A glutamate on one of the target's helices sat under the nanobody's CDR3 loop, flanked by small hydrophobic surfaces. The target was a fluoroacetyl-CoA-specific thioesterase-like domain-containing protein from Eremococcus coleocola, and the binder was a 126-residue VHH. All structures and binding effects here were computed, not measured, so read them as predictions.

Target sequence: MKEIEKEFQVTPELSAAKMGSGQLEVLATPALIAMMENTAQDLLNGVLEAGQSSVGTQIQCNHLIASAIGSSIIVKARLIKEDQRFYSFELEAFDGENMIAKGSHQRAIINVEKFMAHL

Starting binder: QVQLVESGGGLVQAGDSLRLSCAASGRTLFIDFMAWFRQAPGKEREFVAAIDVKTGNTYYADSVRGRFTISKDNAKNTVNLRMNSLKSEDTAIYYCAAISMSAALSIGGGKPYVYWGQGTQVTVSS

Modelled complex:
């Protein structure tokens, strides 16, 4: 419960060139960060009450190694702190056996209906 | 980026049923909710219904609860809104929305990013 692992494929749409964050055909840093957030969100969803979700409020990521299109990325998220409605995570990402990213993340609990009403 | 195409709108009589569909394509991996919103002439856009794409949990505005049903067809990557017992007050342009809760894909600090369809008109006559 305090940790989860998810696998993501690096599709062409997730490249730096396609996402506009760079010119190379490699996994874009913002796409990797989104994979990492998605993984933390799933971990948190396992403990939320009905009608709740969460929104990211902070993320820090060191993207250390580039990954080719077609690579399989494993993301690990671990819950390290719960402070009322705020939850803090440590995040790691791997391409094969190589750690390609490490970071931290915070999420806040929200009520889905109230959130949708104010969109 | 995500593309959304609505269909199923039209003119119906009060008390009738209608089914709206929304096909999603593109970079949908990070979409957390699919939703329907509506906007009547001279009014602000309002929430109608949402579905959590991972859990299947559904959410409804009070004005449609019990009359409308949102569902997702994973095989066709579509979201449907079945509207029963339609009233003249339901007349509006209905918009499909795809919502990402990811901060990396958000505009400005923690706000979700929302992809909108072009809308489909529903008109309920008396």
């Amino acid at each position: 419960m305090k940790e989860i692992e998810k696998e993501f494929q690096v599709t062409p749409e997730l490249s730096a060139a396609k996402m506009g964050s760079g010119q190379l055909e490699v996994l874009a840093t913002p796409a990797l960060i989104a994979m990492m957030e998605n993984t933390a969100q799933d971990l948190l969803n396992g403990v939320l009450e009905a009608g709740q979700s969460s929104v990211g409020t902070q993320i820090q990521c060191n993207h250390l190694i580039a990954s080719a299109i077609g690579s399989s990325i494993i993301v690990k998220a671990r819950l390290i702190k719960e402070d009322q409605r705020f939850y803090s995570f440590e995040l790691e990402a791997f391409d094969g056996e190589n750690m390609i990213a490490k970071g931290s993340h915070q999420r806040a609990i929200i009520n889905v209906e109230k959130f949708m009403a104010h969109l | 980026q995500v593309q959304l195409v609505e269909s199923g709108g039209g003119l119906v009589q009060a008390g009738d049923s209608l089914r709206l569909s929304c096909a999603a394509s593109g970079r949908t991996l990070f979409i957390d909710f699919m939703a329907w919103f509506r906007q009547a002439p001279g009014k602000e856009r309002e929430f109608v219904a949402a579905i959590d794409v991972k859990t299947g949990n559904t959410y409804y505005a009070d004005s449609v609860r019990g009359r409308f049903t949102i569902s997702k067809d994973n095989a066709k990557n579509t979201v449907n809104l079945r509207m029963n017992s339609l009233k003249s007050e339901d007349t509006a342009i209905y918009y499909c929305a795809a919502i990402s809760m990811s901060a990396a894909l958000s505009i400005g600090g923690g706000k979700p990013y929302v992809y909108w369809g072009q809308g489909t008109q529903v008109t309920v006559s008396s």

That glutamate was E37, with each chain numbered sequentially. It hydrogen-bonded to binder S102 and the backbone of A103 and A104. Elsewhere, the binder's hydrophobic side chains covered target V112, F115, M116 and L119. Each variant was built on the best design so far, called the reference, and compared with it.

The first variant was F30A/S102Y/A103H. In CDR1, F30 had rested on target A34 and M35, while S102 and A103 held target E37. The mutations were predicted to hinder binding. No reliable pose emerged, so there were no new contacts to explain why.

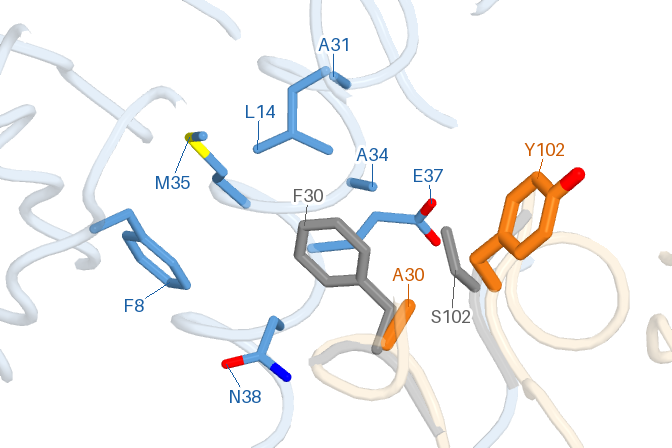
F30A and S102Y overlaid on the reference pose near target A34, M35 and E37, with old side chains gray, new ones orange and target residues blue. Here and below, any dashes link polar atoms that lie close in one sampled model; the text follows the consensus of the predictions, so the two can differ.

L29F/F30H/F33W reworked CDR1, where L29 had no steady partner, F30 met target A34 and M35, and F33 lay against target S53, V112 and M116. In the model, binding decreased. The pose was uncertain, though tryptophan may have been too bulky for the space F33 filled.

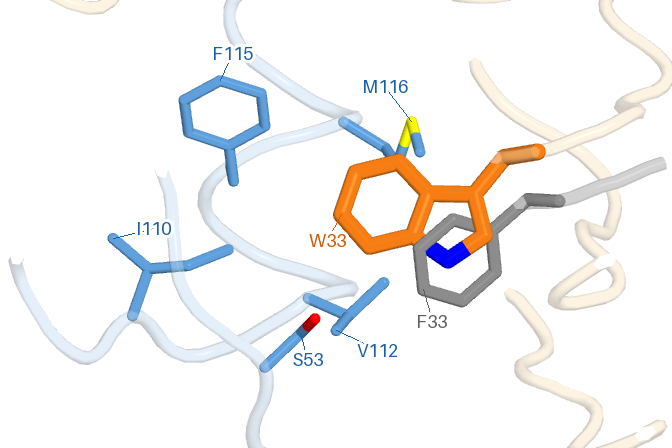
F33W beside target S53, V112 and M116.

K54I/M101K/G110H changed a CDR2 salt bridge to target D42, a CDR3 methionine on target V55, I110 and F115, and a glycine grazing target V55 and G56. The binder was expected to grip far worse. No dependable pose resulted; losing an ion pair and putting charge into a greasy patch were both plausible costs.

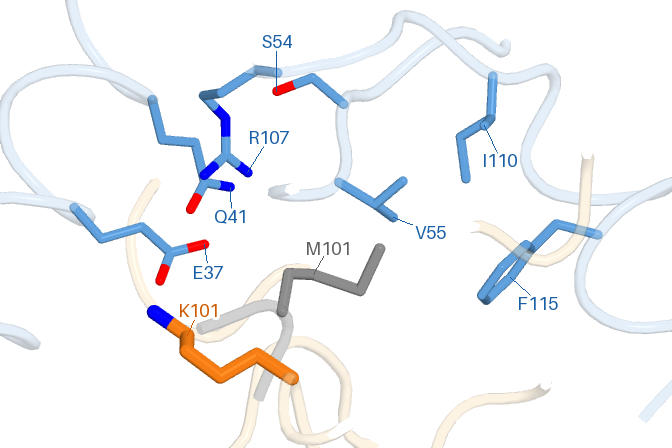
M101K among target V55, I110 and F115.

F30V/S102M/A103H again altered the ring on target A34 and M35 and the residues holding target E37. Computed affinity fell sharply. With the binder's placement unresolved, no single mutation could be blamed.

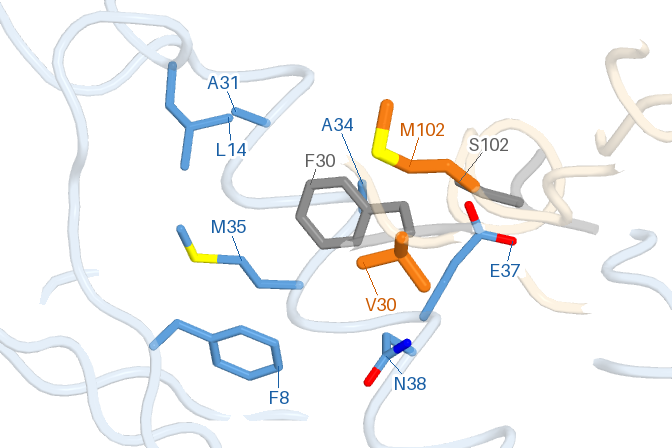
F30V and S102M overlaid on the reference pose near target A34, M35 and E37.

F33Y/Y59R/A103Q spanned all three loops. F33 had touched target S53, V112 and M116, Y59 had covered target G51, V112 and E113, and A103 had bonded to target E37. Predicted affinity was far lower than the reference's. All three mutations added polarity at packed positions, a possible cause that the unsettled pose could not confirm.

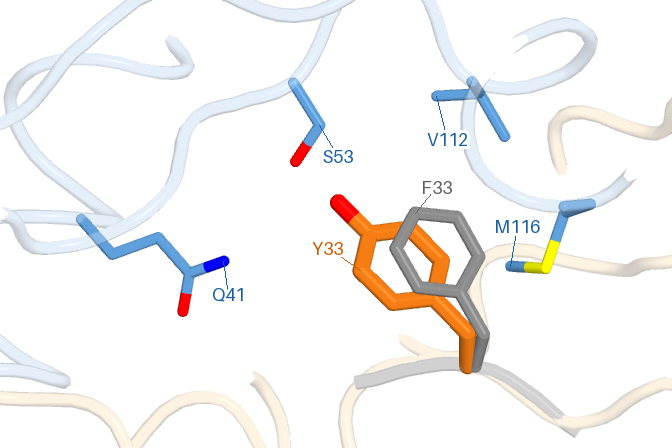
F33Y overlaid on the reference pose near target S53, V112 and M116.

I99V/A103T/K111G stayed within CDR3. I99 had leaned on target M116 and L119, A103 had met target E37 and G56, and K111 had no lasting contact. This binder was predicted to bind more strongly and became the reference. V99 still reached M116, while T103 kept the backbone bond to E37 and added a side-chain hydrogen bond. That hydroxyl may have helped, but its effect was not isolated.

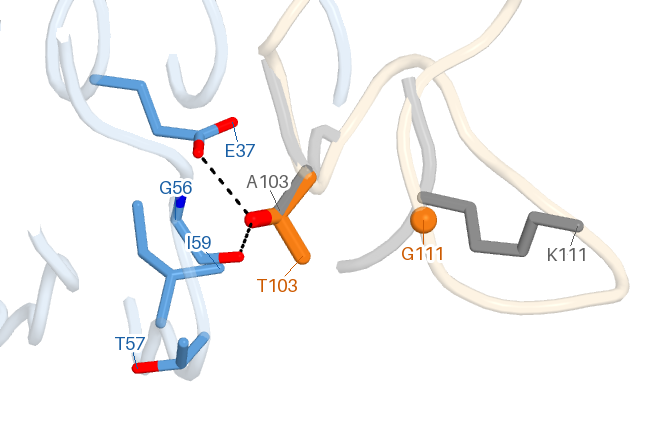
A103T and K111G, with target E37 and G56.

F30L/V99A/L105V shrank three side chains: F30 on target A34, M35 and N38, V99 on target M116, and CDR3's L105 on target A34. The set hindered modeled binding severely. It gave no trustworthy pose, perhaps because too much packing went at once.

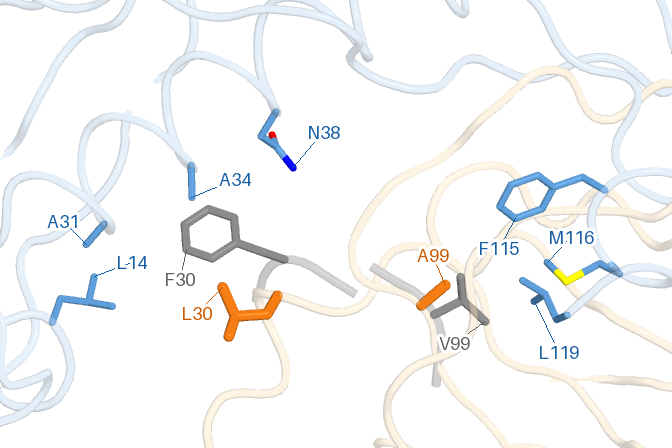
F30L and V99A overlaid on the reference pose near target A34, N38 and M116.

In L29E/V99I/L105Q, the old residues had respectively brushed target F8 and N38, touched M116 and rested on A34. The model left binding essentially unaffected, and the reference stayed. E29 had no steady partner, I99 reached target F115, M116 and L119, and Q105 only skimmed A34. Binder Y59 and P112 also picked up target E113 and V55, so gains and losses may have canceled.

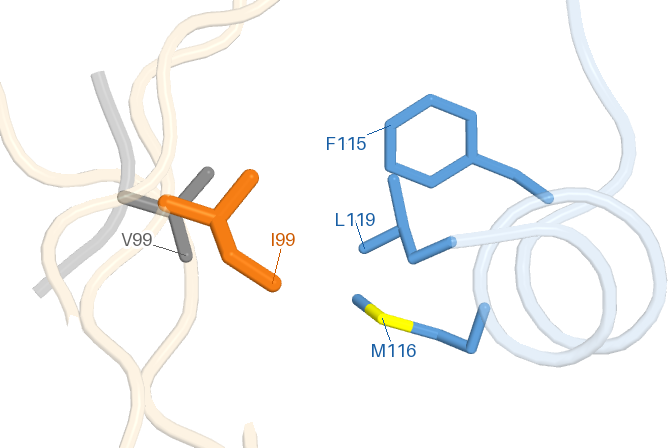
V99I beside target F115, M116 and L119.

F30I/V99F replaced the ring on target A34, M35 and N38 and enlarged the valine on target M116. The predicted grip was far worse. The pose was unreliable, but position 99, which had accepted valine and isoleucine, may have lacked room for a ring.

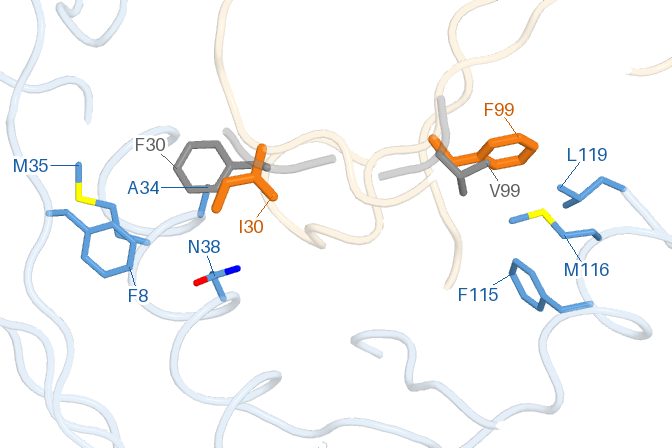
F30I and V99F, with target A34, M35, F115 and M116.

F30Y/Y59Q/V99F changed those same contacts along with Y59, which lay on target G51 and V112. Computed affinity dropped steeply, with no clear pose. V99F was shared with the previous variant, making it a suspect without proving the case.

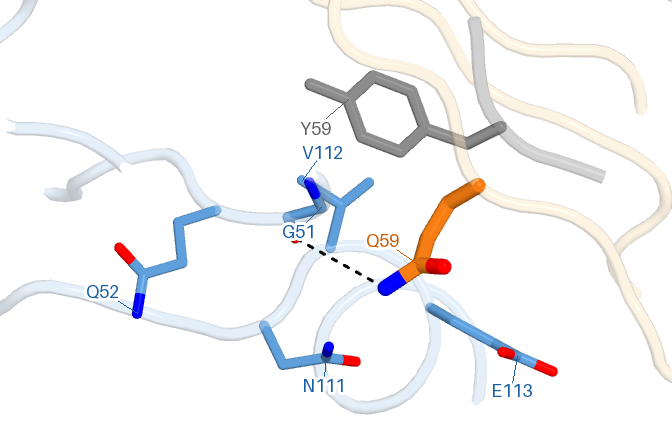
Y59Q near target G51, V112 and E113.

Y59M/V99F/M101Y replaced the tyrosine on target G51 and V112, the valine on target M116 and the methionine on target V55 and F115. Modeled affinity came out far lower. The binder could not be placed reliably; two new rings might have crowded the surface around F115.

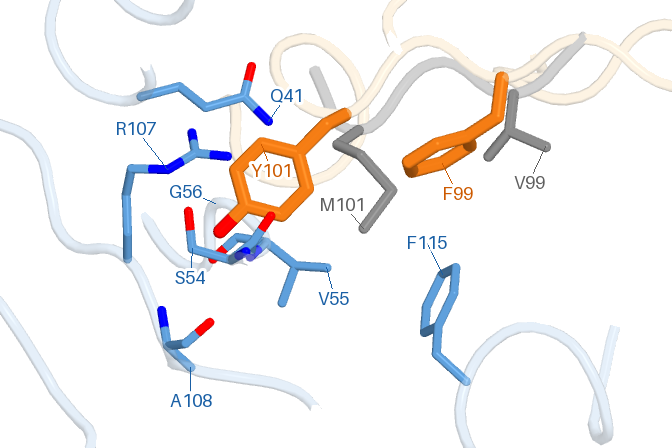
M101Y and V99F overlaid on the reference pose near target V55, R107 and F115.

F30S/D32E altered CDR1's packing on target A34, M35 and N38 and its hydrogen bond from D32 to target Q41. The binder was predicted to bind less strongly. S30 made no steady contact, and E32 merely grazed target Q41 and R107. Those losses apparently outweighed a new backbone hydrogen bond from binder D62 to target E113.

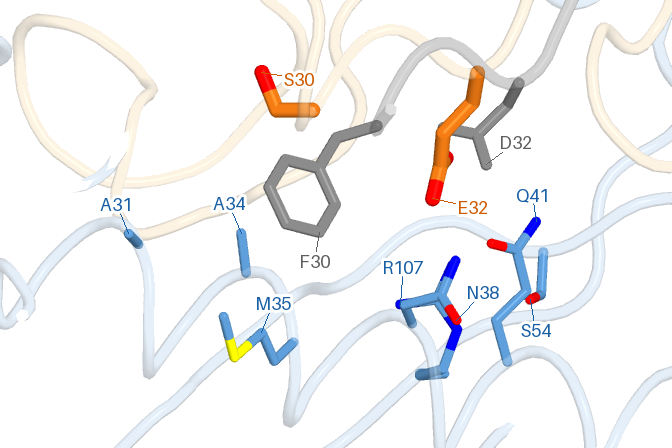
F30S and D32E near target A34, N38 and Q41.

F30L/S102H changed the same ring and the serine bonded to target E37. The pair hindered predicted binding. L30 reached only target A34, H102 lay against E37 without the hydrogen bond, and binder L105 left A34. Thinner packing on this helix probably mattered more than a new backbone bond between binder M101 and target G56.

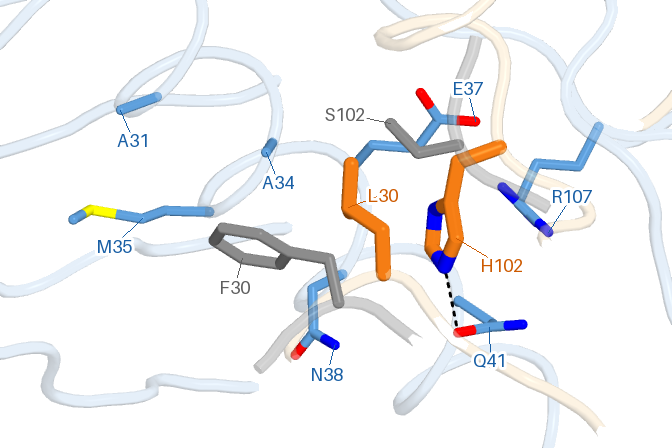
F30L and S102H near target A34, E37 and N38.

K54L/L105W replaced the lysine paired with target D42 and the leucine on target A34. In the model, binding decreased greatly. No firm pose was available, but both variants lacking K54 fared badly, suggesting that its salt bridge mattered.

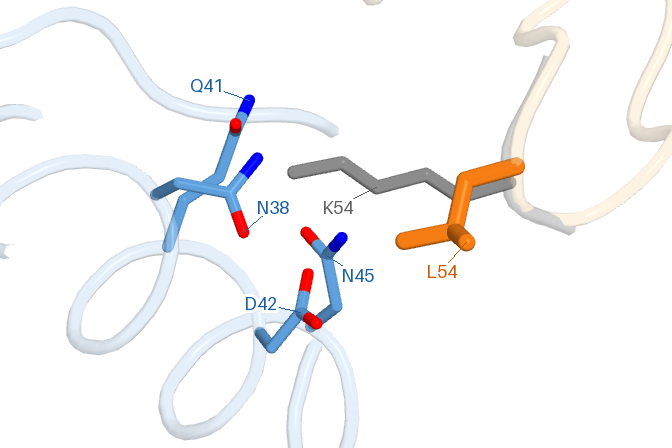
K54L overlaid on the reference pose near target Q41, D42 and N45.

S102I/L105A swapped out the serine bonded to target E37 and trimmed the leucine on target A34. The binder was expected to grip better, and both mutations were carried forward. I102 spread across target A34, E37, N38 and Q41, while A105 lost contact. Binder M101 left target V55 and gained a backbone hydrogen bond to target R107. Isoleucine's branched shape may have fitted the helix well enough to repay the serine's lost bond.

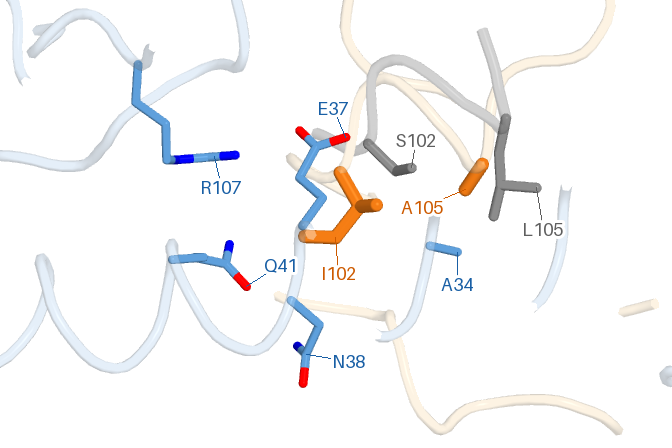
S102I and L105A, with target A34, E37, N38 and Q41.

L29E/I107P/G110F involved peripheral positions: L29 just brushed target F8, and CDR3's I107 and G110 had no steady partners. Predicted affinity climbed, making this the reference. None of the new residues held the target, and binder V99 left target M116. Binder D62 no longer sat near the like-charged target E113, but direct contacts did not explain the gain.

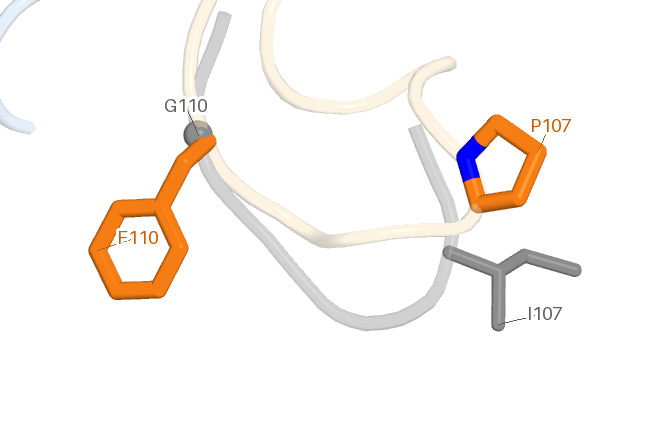
I107P and G110F, with no target residue close enough to draw.

F30Y/T103A added a hydroxyl to the ring on target A34 and N38 and removed one from T103, then bonded to target E37 and the backbone of G56. Computed affinity was higher, and both mutations were kept. Y30 touched the same residues, and A103 retained only the backbone bond to E37. The contacts offered no clear reason, though threonine was evidently dispensable here.

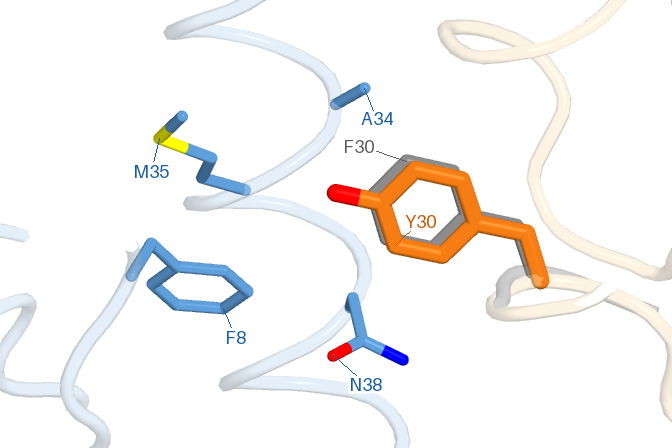
F30Y among target F8, A34, M35 and N38.

Y30F/A104Y reverted the ring on target A34 and N38 and enlarged A104, which sat on target I33 and A34 with its backbone bonded to E37. The binder was predicted to bind less strongly, so the reference stood. F30 met target F8 and N38, while Y104 kept the old contacts and added target I59. Either the lost hydroxyl or the extra bulk could have been responsible.

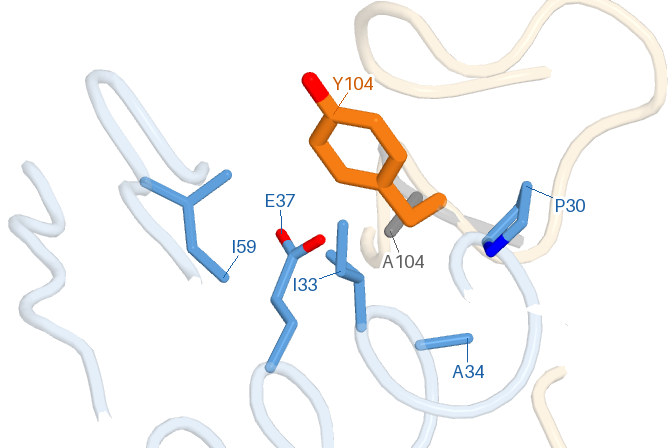
A104Y near target I33, A34, E37 and I59.

The best design was therefore the one produced by F30Y/T103A. It differed from the start by L29E/F30Y/I99V/S102I/L105A/I107P/G110F/K111G, had a confidently modeled interface, and was predicted to bind far better.

Final binder: QVQLVESGGGLVQAGDSLRLSCAASGRTEYIDFMAWFRQAPGKEREFVAAIDVKTGNTYYADSVRGRFTISKDNAKNTVNLRMNSLKSEDTAIYYCAAVSMIAAASPGGFGPYVYWGQGTQVTVSS

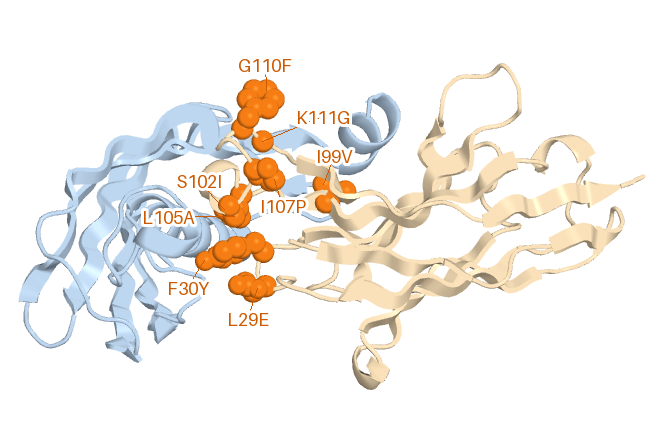
The final complex, with the target pale blue, the binder pale orange and side chains that differ from the start as orange spheres.

Along the target's E37 helix, the predictions favored small residues at binder positions 103 and 104, with their backbones bonded to the glutamate, and isoleucine at 102, which arrived together with alanine at 105. They also favored tyrosine or phenylalanine at 30 over target A34 and N38, binder D32 facing target Q41, and binder K54 paired with target D42.

Around target V112, F115, M116 and L119, the favored designs kept a hydrophobic cover of binder F33, F37, F47, Y59, M101, P112 and V114, with valine or isoleucine at 99 and R65 paired with target E113. The predictions argued against non-aromatic residues at binder position 30, rings at 99, 102 or 104, charge at 101 and loss of K54. Because mutations always came in groups, each preference remained an inference from combinations.